Scientist: The target is a Mop domain-containing protein from an unclassified Hydrogenophaga: MVWVQLRTPGGASLTASVTRESADLLGLAPGLEVLALCKATAVTVLSAARVATAVKGDAAAQRCSLEGRVERVAKGADRDEVVLALEVGGHWVGFAPHPSTARVGSRAVATMPYAAFVVGLVG

The starting design is a 63-residue minibinder: MAAPDERIRVDPAQLLDALDLPDDPDAEYEVKYDPDGDYAFYVNGKPVEGINVLPVRFVRRRR

Backbone model:
Amino acid sequence: MVWVQLRTPGGASLTASVTRESADLLGLAPGLEVLALCKATAVTVLSAARVATAVKGDAAAQRCSLEGRVERVAKGADRDEVVLALEVGGHWVGFAPHPSTARVGSRAVATMPYAAFVVGLVG
Amino acid sequence: MAAPDERIRVDPAQLLDALDLPDDPDAEYEVKYDPDGDYAFYVNGKPVEGINVLPVRFVRRRR
Repeated sequence: MVWVQLRTPGGASLTASVTRESADLLGLAPGLEVLALCKATAVTVLSAARVATAVKGDAAAQRCSLEGRVERVAKGADRDEVVLALEVGGHWVGFAPHPSTARVGSRAVATMPYAAFVVGLVG
Repeated sequence: MAAPDERIRVDPAQLLDALDLPDDPDAEYEVKYDPDGDYAFYVNGKPVEGINVLPVRFVRRRR
């Protein structure tokens, strides 16, 4: 496994864990436009304060963050499904664990492990 | 990256590990851009729910 650095159009940085074989197969080279795919169940939605606390802990290692604003919440038994309008564009689905302060209009952060990404190439 | 259906190449082994999708070497993978600014992922012409997609640019290998 190797770590690759990716950059959103707005300049935010992401890291993905991919196999060396996948990077070679896709011909990854600086500047290449790719797609990052991430399963919604691998995304944890937290408030900025909760993310800052988590980053201080050693469990925050090898995770990415994407900032956004809560657009929709569907209440669940032990976690809520959240649709987050990302600052970088688009809408991502993730899950806010209880107790949750995720409310429509509030700021929140989508967090996910480096290993949660799959890189795809158009063409 | 605004286009209708676009085929994509992914390593099938990564699909099982990260996305819980079958490792099918004959499957076709596509993304479709929604005018509302969202990408949707398709396998064999069928939408797959629960997959987030983000266009990005490769920068470099990290340590």

Where does it sit?

Colleague: Its first strand pairs with the target's end, L121 to G123, and its helix lies over target L37, K39 and V118. Later strands follow target V34 to A40, then W3 to R7. All structures and binding changes here are computed predictions, not laboratory measurements.

Scientist: Replacements are always in the binder, and the residues they touch are the target's. Take E6P, F41Y, F58W and R63Y. E6 touches V122, F41 touches L37, F58 nestles among V4, L6 and L28 to P30, and R63 grazes W3. Weaker or stronger?

Colleague: Predicted weaker, so the start remains the incumbent. W58 trades L6 for L32, while P6 and Y41 keep their partners. Proline may strain the strand, or tryptophan may fit poorly.

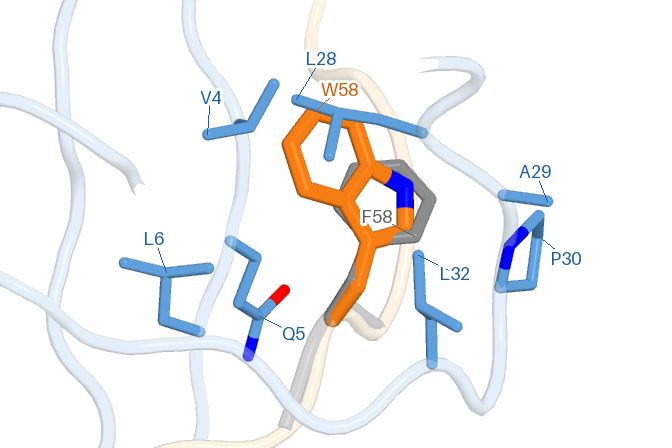
F58W near target V4, L6 and L32, with the old side chain gray, the new one orange and target residues blue. Each close-up shows one of several predicted models, with close polar atoms joined by dashes; the text counts only contacts that most of the models share.

Scientist: Is E6R, V53I, V56I and R62V a gain or a loss? E6 touches V122, V53 touches L35, V56 sits between L6 to T8 and V34, and R62 contacts W3, Q5 and T15.

Colleague: A wash in the model, so nothing carries forward. I56 reaches L14 but leaves A36, and V62 keeps only W3. The backbone pairing survives, probably because both branched side chains suit extended chains.

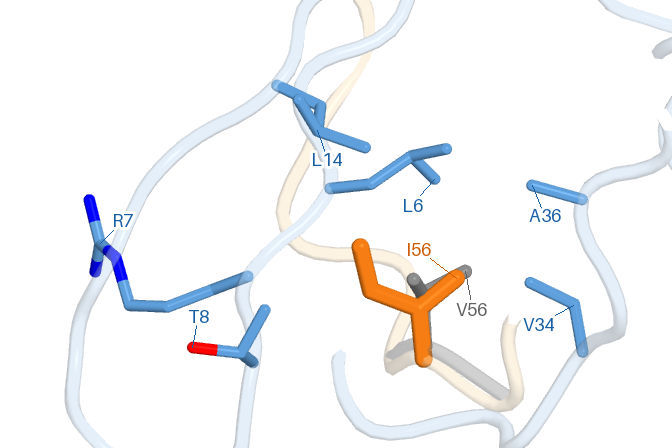
V56I beside target L6, L14, V34 and A36.

Scientist: Assess Q14E, A18N, F58K and R62L. Helix residues Q14 and A18 touch V118 and A116, F58 fills its hydrophobic patch, and R62 lies against W3.

Colleague: Predicted affinity holds, and the incumbent stays. E14 hydrogen-bonds to T19 and S22, and N18 to the target backbone. K58 leaves the patch to pair with target R7, while L62 moves onto V4, L28 and A29, perhaps compensating.

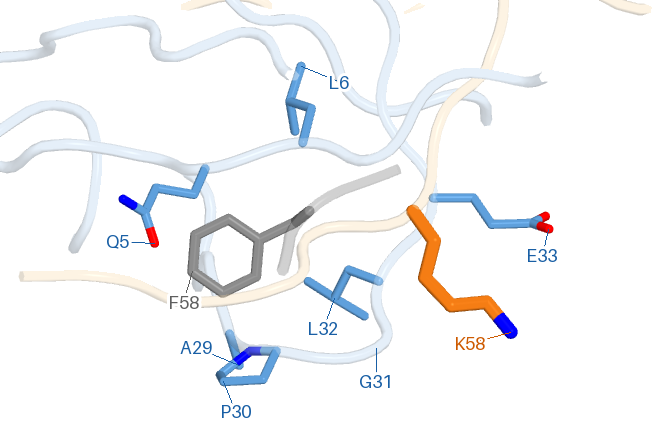
F58K near target L6, P30 and L32.

Scientist: Now I8L, V56I, R62V and R63N. I8, in the first strand, touches L121 and V122; V56 lies by L6 and V34, and both arginines by W3. Weaker or stronger?

Colleague: Predicted stronger, and this mutant becomes the incumbent. L8 adds L37 and G120, and N63 hydrogen-bonds to the W3 backbone. V56I and R62V appeared in a neutral mutant, so I suspect leucine's better hydrophobic fit or the new bond, though neither is isolated.

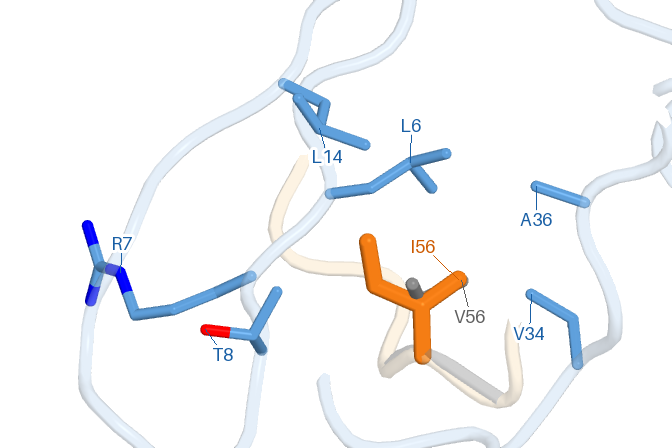
V56I among target L6, T8, L14 and V34.

Scientist: Gain or loss for E6R, Q14E, I56V and V59E? E6 now grazes V122, Q14 hydrogen-bonds to S22, I56 reaches L14, and V59 lies along Q5 to R7.

Colleague: Seemingly neither, by prediction. E14 bonds to T19 and S22, and E59 forms a salt bridge with target R7. V56 loses L14, suggesting that contact is dispensable or offset.

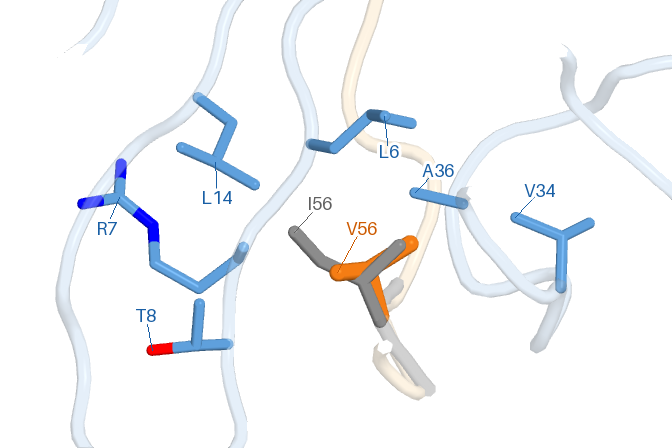
I56V near target L6, L14 and V34.

Scientist: Assess L19P and N52S. L19, in the helix, covers L37 to K39 and V118. N52, in a strand, bonds to the C38 and V93 backbones.

Colleague: Predicted to lose affinity. P19 has no stable contact, and S52 loses the side-chain bond to C38. Proline probably disturbs the helix and uncovers a hydrophobic patch, though serine may contribute.

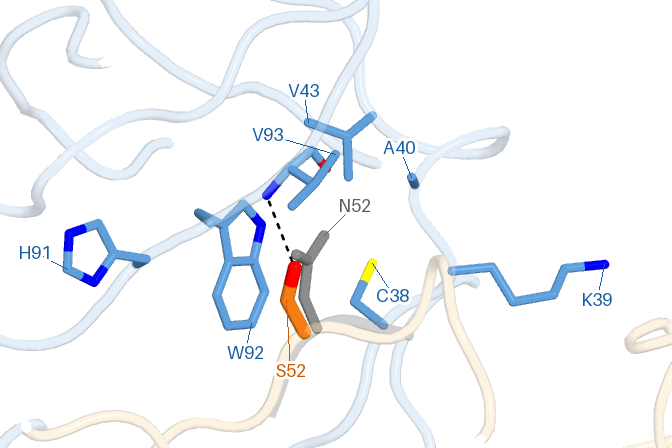
N52S beside target C38, W92 and V93.

Scientist: Next, L8E, Y39R, F41Q and P55W. L8 and F41 touch L37, Y39 touches L35, and P55 skims V34 and L35. Weaker or stronger?

Colleague: Predicted far weaker. The model finds no reliable arrangement, so there are no contacts to interpret. Putting charged and polar groups against the target's leucines is a plausible cause.

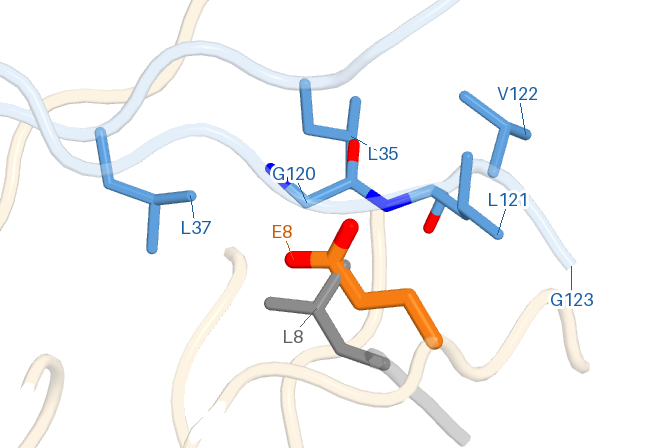
L8E with target L35, L37 and L121.

Scientist: Is R9Y with I56Y a gain or a loss? Binder R9 pairs with the L121 backbone, and I56 fits between L6, L14 and V34.

Colleague: A predicted loss. Both keep their backbone bonds, but Y56 shifts its packing from V34 to A36, and binder L54 loses L66. The ring may crowd a space suited to valine or isoleucine.

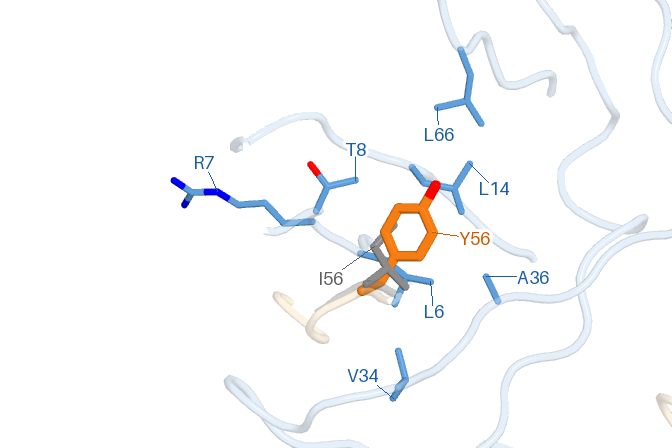
I56Y among target L14, V34, A36 and L66.

Scientist: Assess F41L, N52Q, V53Q and F58I. F41 touches L37, N52 bonds to C38 and V93, V53 touches L35, and F58 covers V4 and L6.

Colleague: Affinity is expected to fall. L41 loses L37, and Q52 loses the side-chain bond to C38. Q53 puts a polar group by L35, while I58 keeps its patch. Poorer cover of the target's leucines may be responsible.

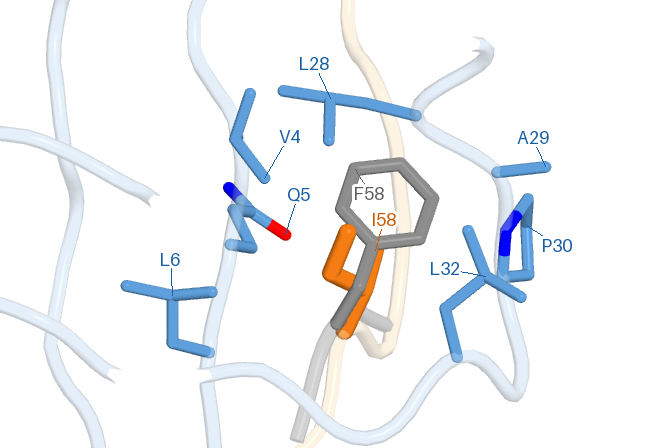
F58I near target V4, L6 and L28.

Scientist: Consider L8K, L19M, F41L and R60K. The first three all touch L37, and R60 hydrogen-bonds to Q5. Weaker or stronger?

Colleague: Much weaker, as modelled. M19 and L41 keep their contacts, and K60 keeps its backbone pairing, but K8 leaves L37 and only brushes the target's end. Both mutants with a charge at position 8 fare very badly, suggesting it needs a hydrophobic residue.

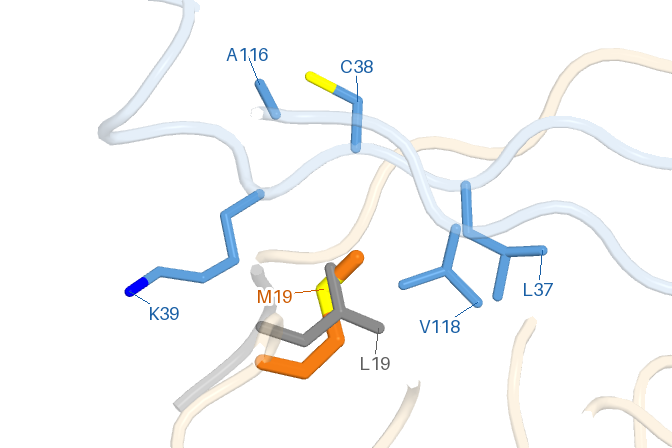
L19M against target L37, K39 and V118.

Scientist: Gain or loss for E6Q and V62M? E6 grazes V122, and V62 rests on W3.

Colleague: A computed wash. Q6 settles against V122, and M62 spreads onto V4, Q5 and T15. Extra contact near the binder's ends seems to buy little.

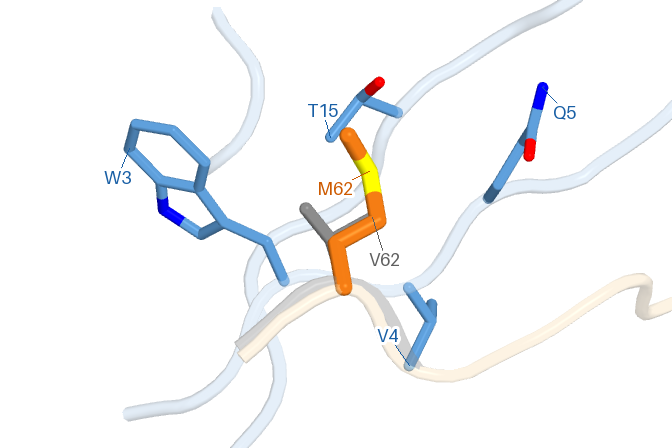
V62M beside target W3, V4, Q5 and T15.

Scientist: Assess D5T and R7V. D5 skims V122 and G123, and the binder's R7 pairs with the G123 backbone.

Colleague: Predicted affinity holds. T5 makes no lasting contact, and V7 keeps the pairing, which presumably needs no particular side chain.

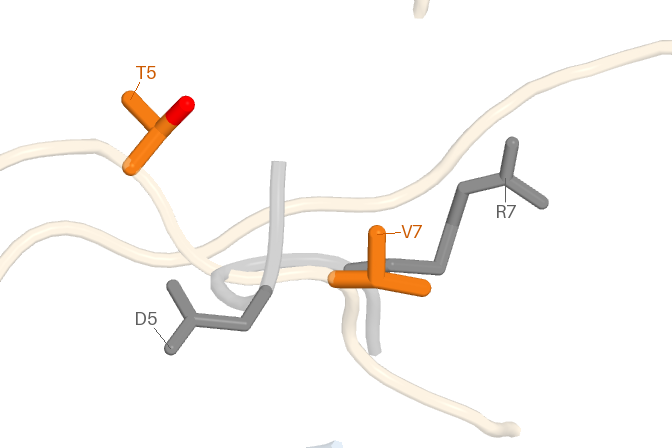
R7V and D5T, with no target residue close enough to be drawn.

Scientist: Now E6V, D20N, L54T and R60Q. E6 grazes V122, D20 forms a salt bridge with K39, strand residue L54 touches L66 and W92, and R60 bonds to Q5. Weaker or stronger?

Colleague: Predicted far weaker. V6 touches V122 and Q60 still bonds to Q5, but N20 loses the salt bridge and T54 loses L66. Removing the charge, shrinking the hydrophobic side chain, or both could explain it.

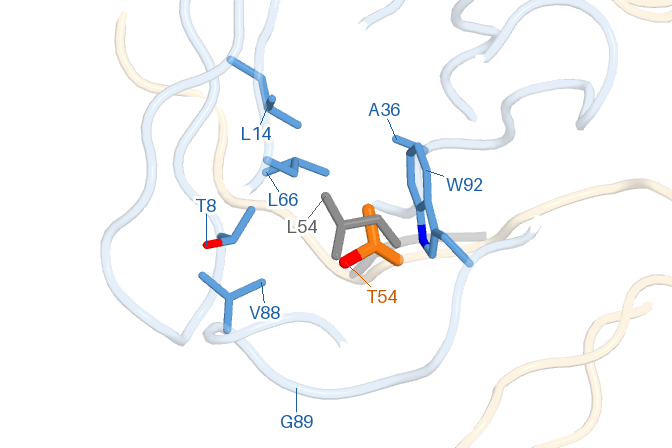
L54T near target A36, L66 and W92.

Scientist: Gain or loss for I56V and R57F? I56 reaches L14, and R57 touches G31 while pairing with target R7.

Colleague: Neither, according to the prediction. V56 gives up L14, and F57 lies against P9 and E33. Both backbone pairings persist, which may matter more than these side chains.

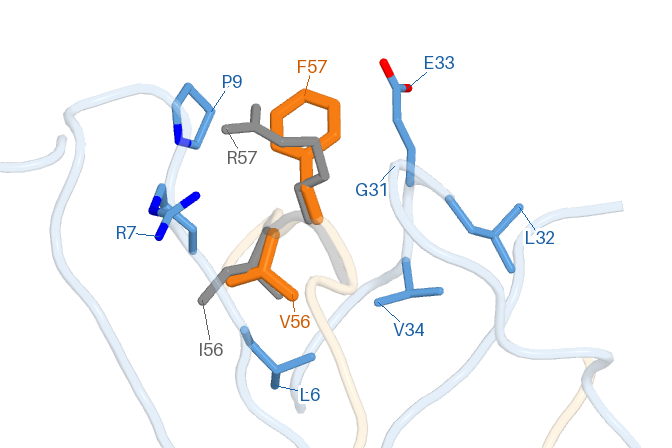
I56V and R57F near target R7, P9, E33 and V34.

Scientist: Assess D5S, Q14S, L19E and D38L. D5 skims the target's end, Q14 contacts S22 and V118, L19 covers L37 and V118, and D38 hydrogen-bonds to H91.

Colleague: Predicted to lose affinity. S14 only grazes V118, and the other three make no stable contact. Glutamate suits the hydrophobic patch poorly and leucine cannot replace aspartate's bonds, so the cost may be shared.

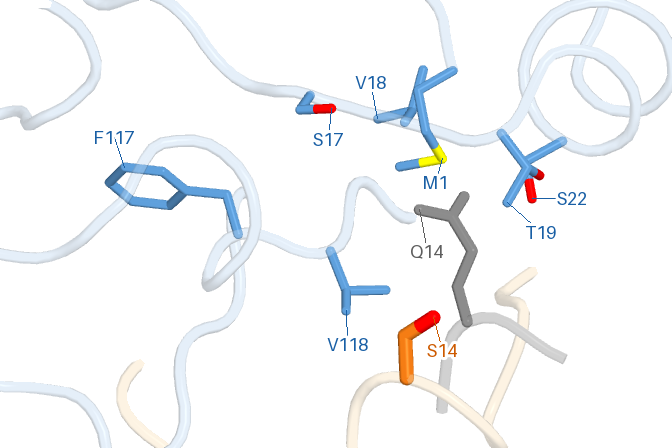
Q14S near target T19, S22 and V118.

Scientist: Take V10F, N52Q, R57M and R60E. V10 touches V118, N52 bonds to C38 and V93, R57 touches G31, and R60 bonds to Q5. Weaker or stronger?

Colleague: Weaker, in the model. F10 reaches L37 and G120, which binder L8 loses, suggesting competition for space. Q52 again lacks the side-chain bond to C38. M57 slips into the place of binder I56, and E60 forms a salt bridge with target R7.

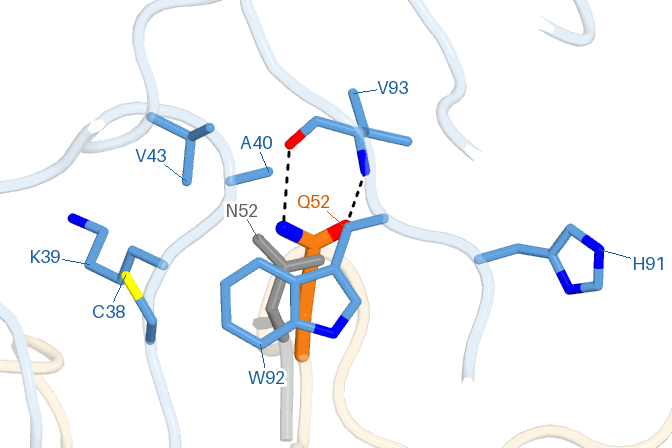
N52Q beside target C38, A40 and V93.

Scientist: Gain or loss for V53I and F58R? V53 touches L35, and F58 sits among V4, L6 and L28 to P30.

Colleague: A predicted gain, making this the incumbent. I53 covers both L35 and L37. R58 pairs with target R7, and binder V59 now occupies the space by V4 and L6. Better leucine cover or the shifted strand could be responsible, but V53I and a similar shift with F58K each appeared in neutral mutants, so the credit is uncertain.

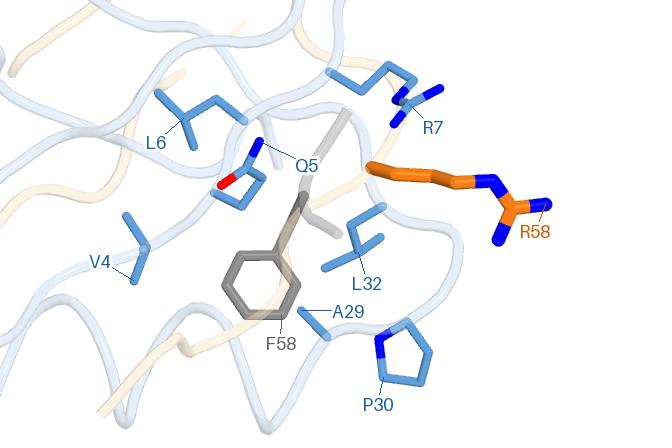
F58R near target V4, L6 and R7.

Scientist: Which design is best overall?

Colleague: That one, carrying I8L, V53I, V56I, F58R, R62V and R63N. It has a confidently modelled interface and is predicted to bind better than the start: MAAPDERLRVDPAQLLDALDLPDDPDAEYEVKYDPDGDYAFYVNGKPVEGINILPIRRVRRVN

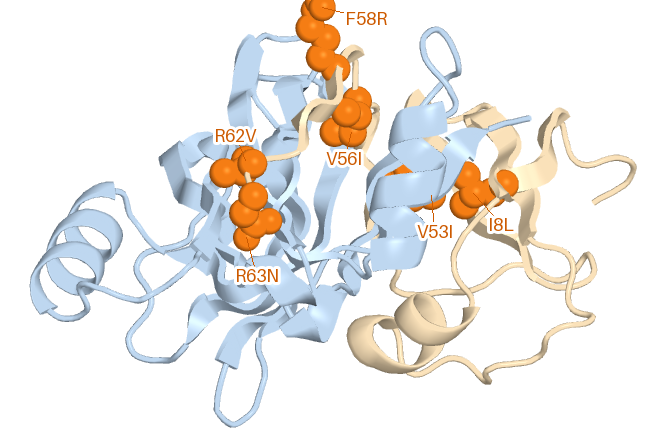
The final complex, with the target pale blue, the binder pale orange and side chains that differ from the start as orange spheres.

Scientist: So what does this target want?

Colleague: The predictions favor backbone pairing along its strands, plus hydrophobic cover of target L35, L37 and V118. In the binder, that means L8, L19, aromatic Y39 and F41, and I53, with L54 reaching target L66 and valine or isoleucine at 56. They also favor keeping binder D20 for K39, D38 for H91 and N52 for the backbone at C38 and V93. Binder positions 5, 7 and 62 look tolerant, and 58 need not be hydrophobic.

Avoid charge at 8, proline or glutamate at 19, a small polar residue at 54, and bulky rings at 10 or 56. Since replacements came in groups, each of these preferences is an inference.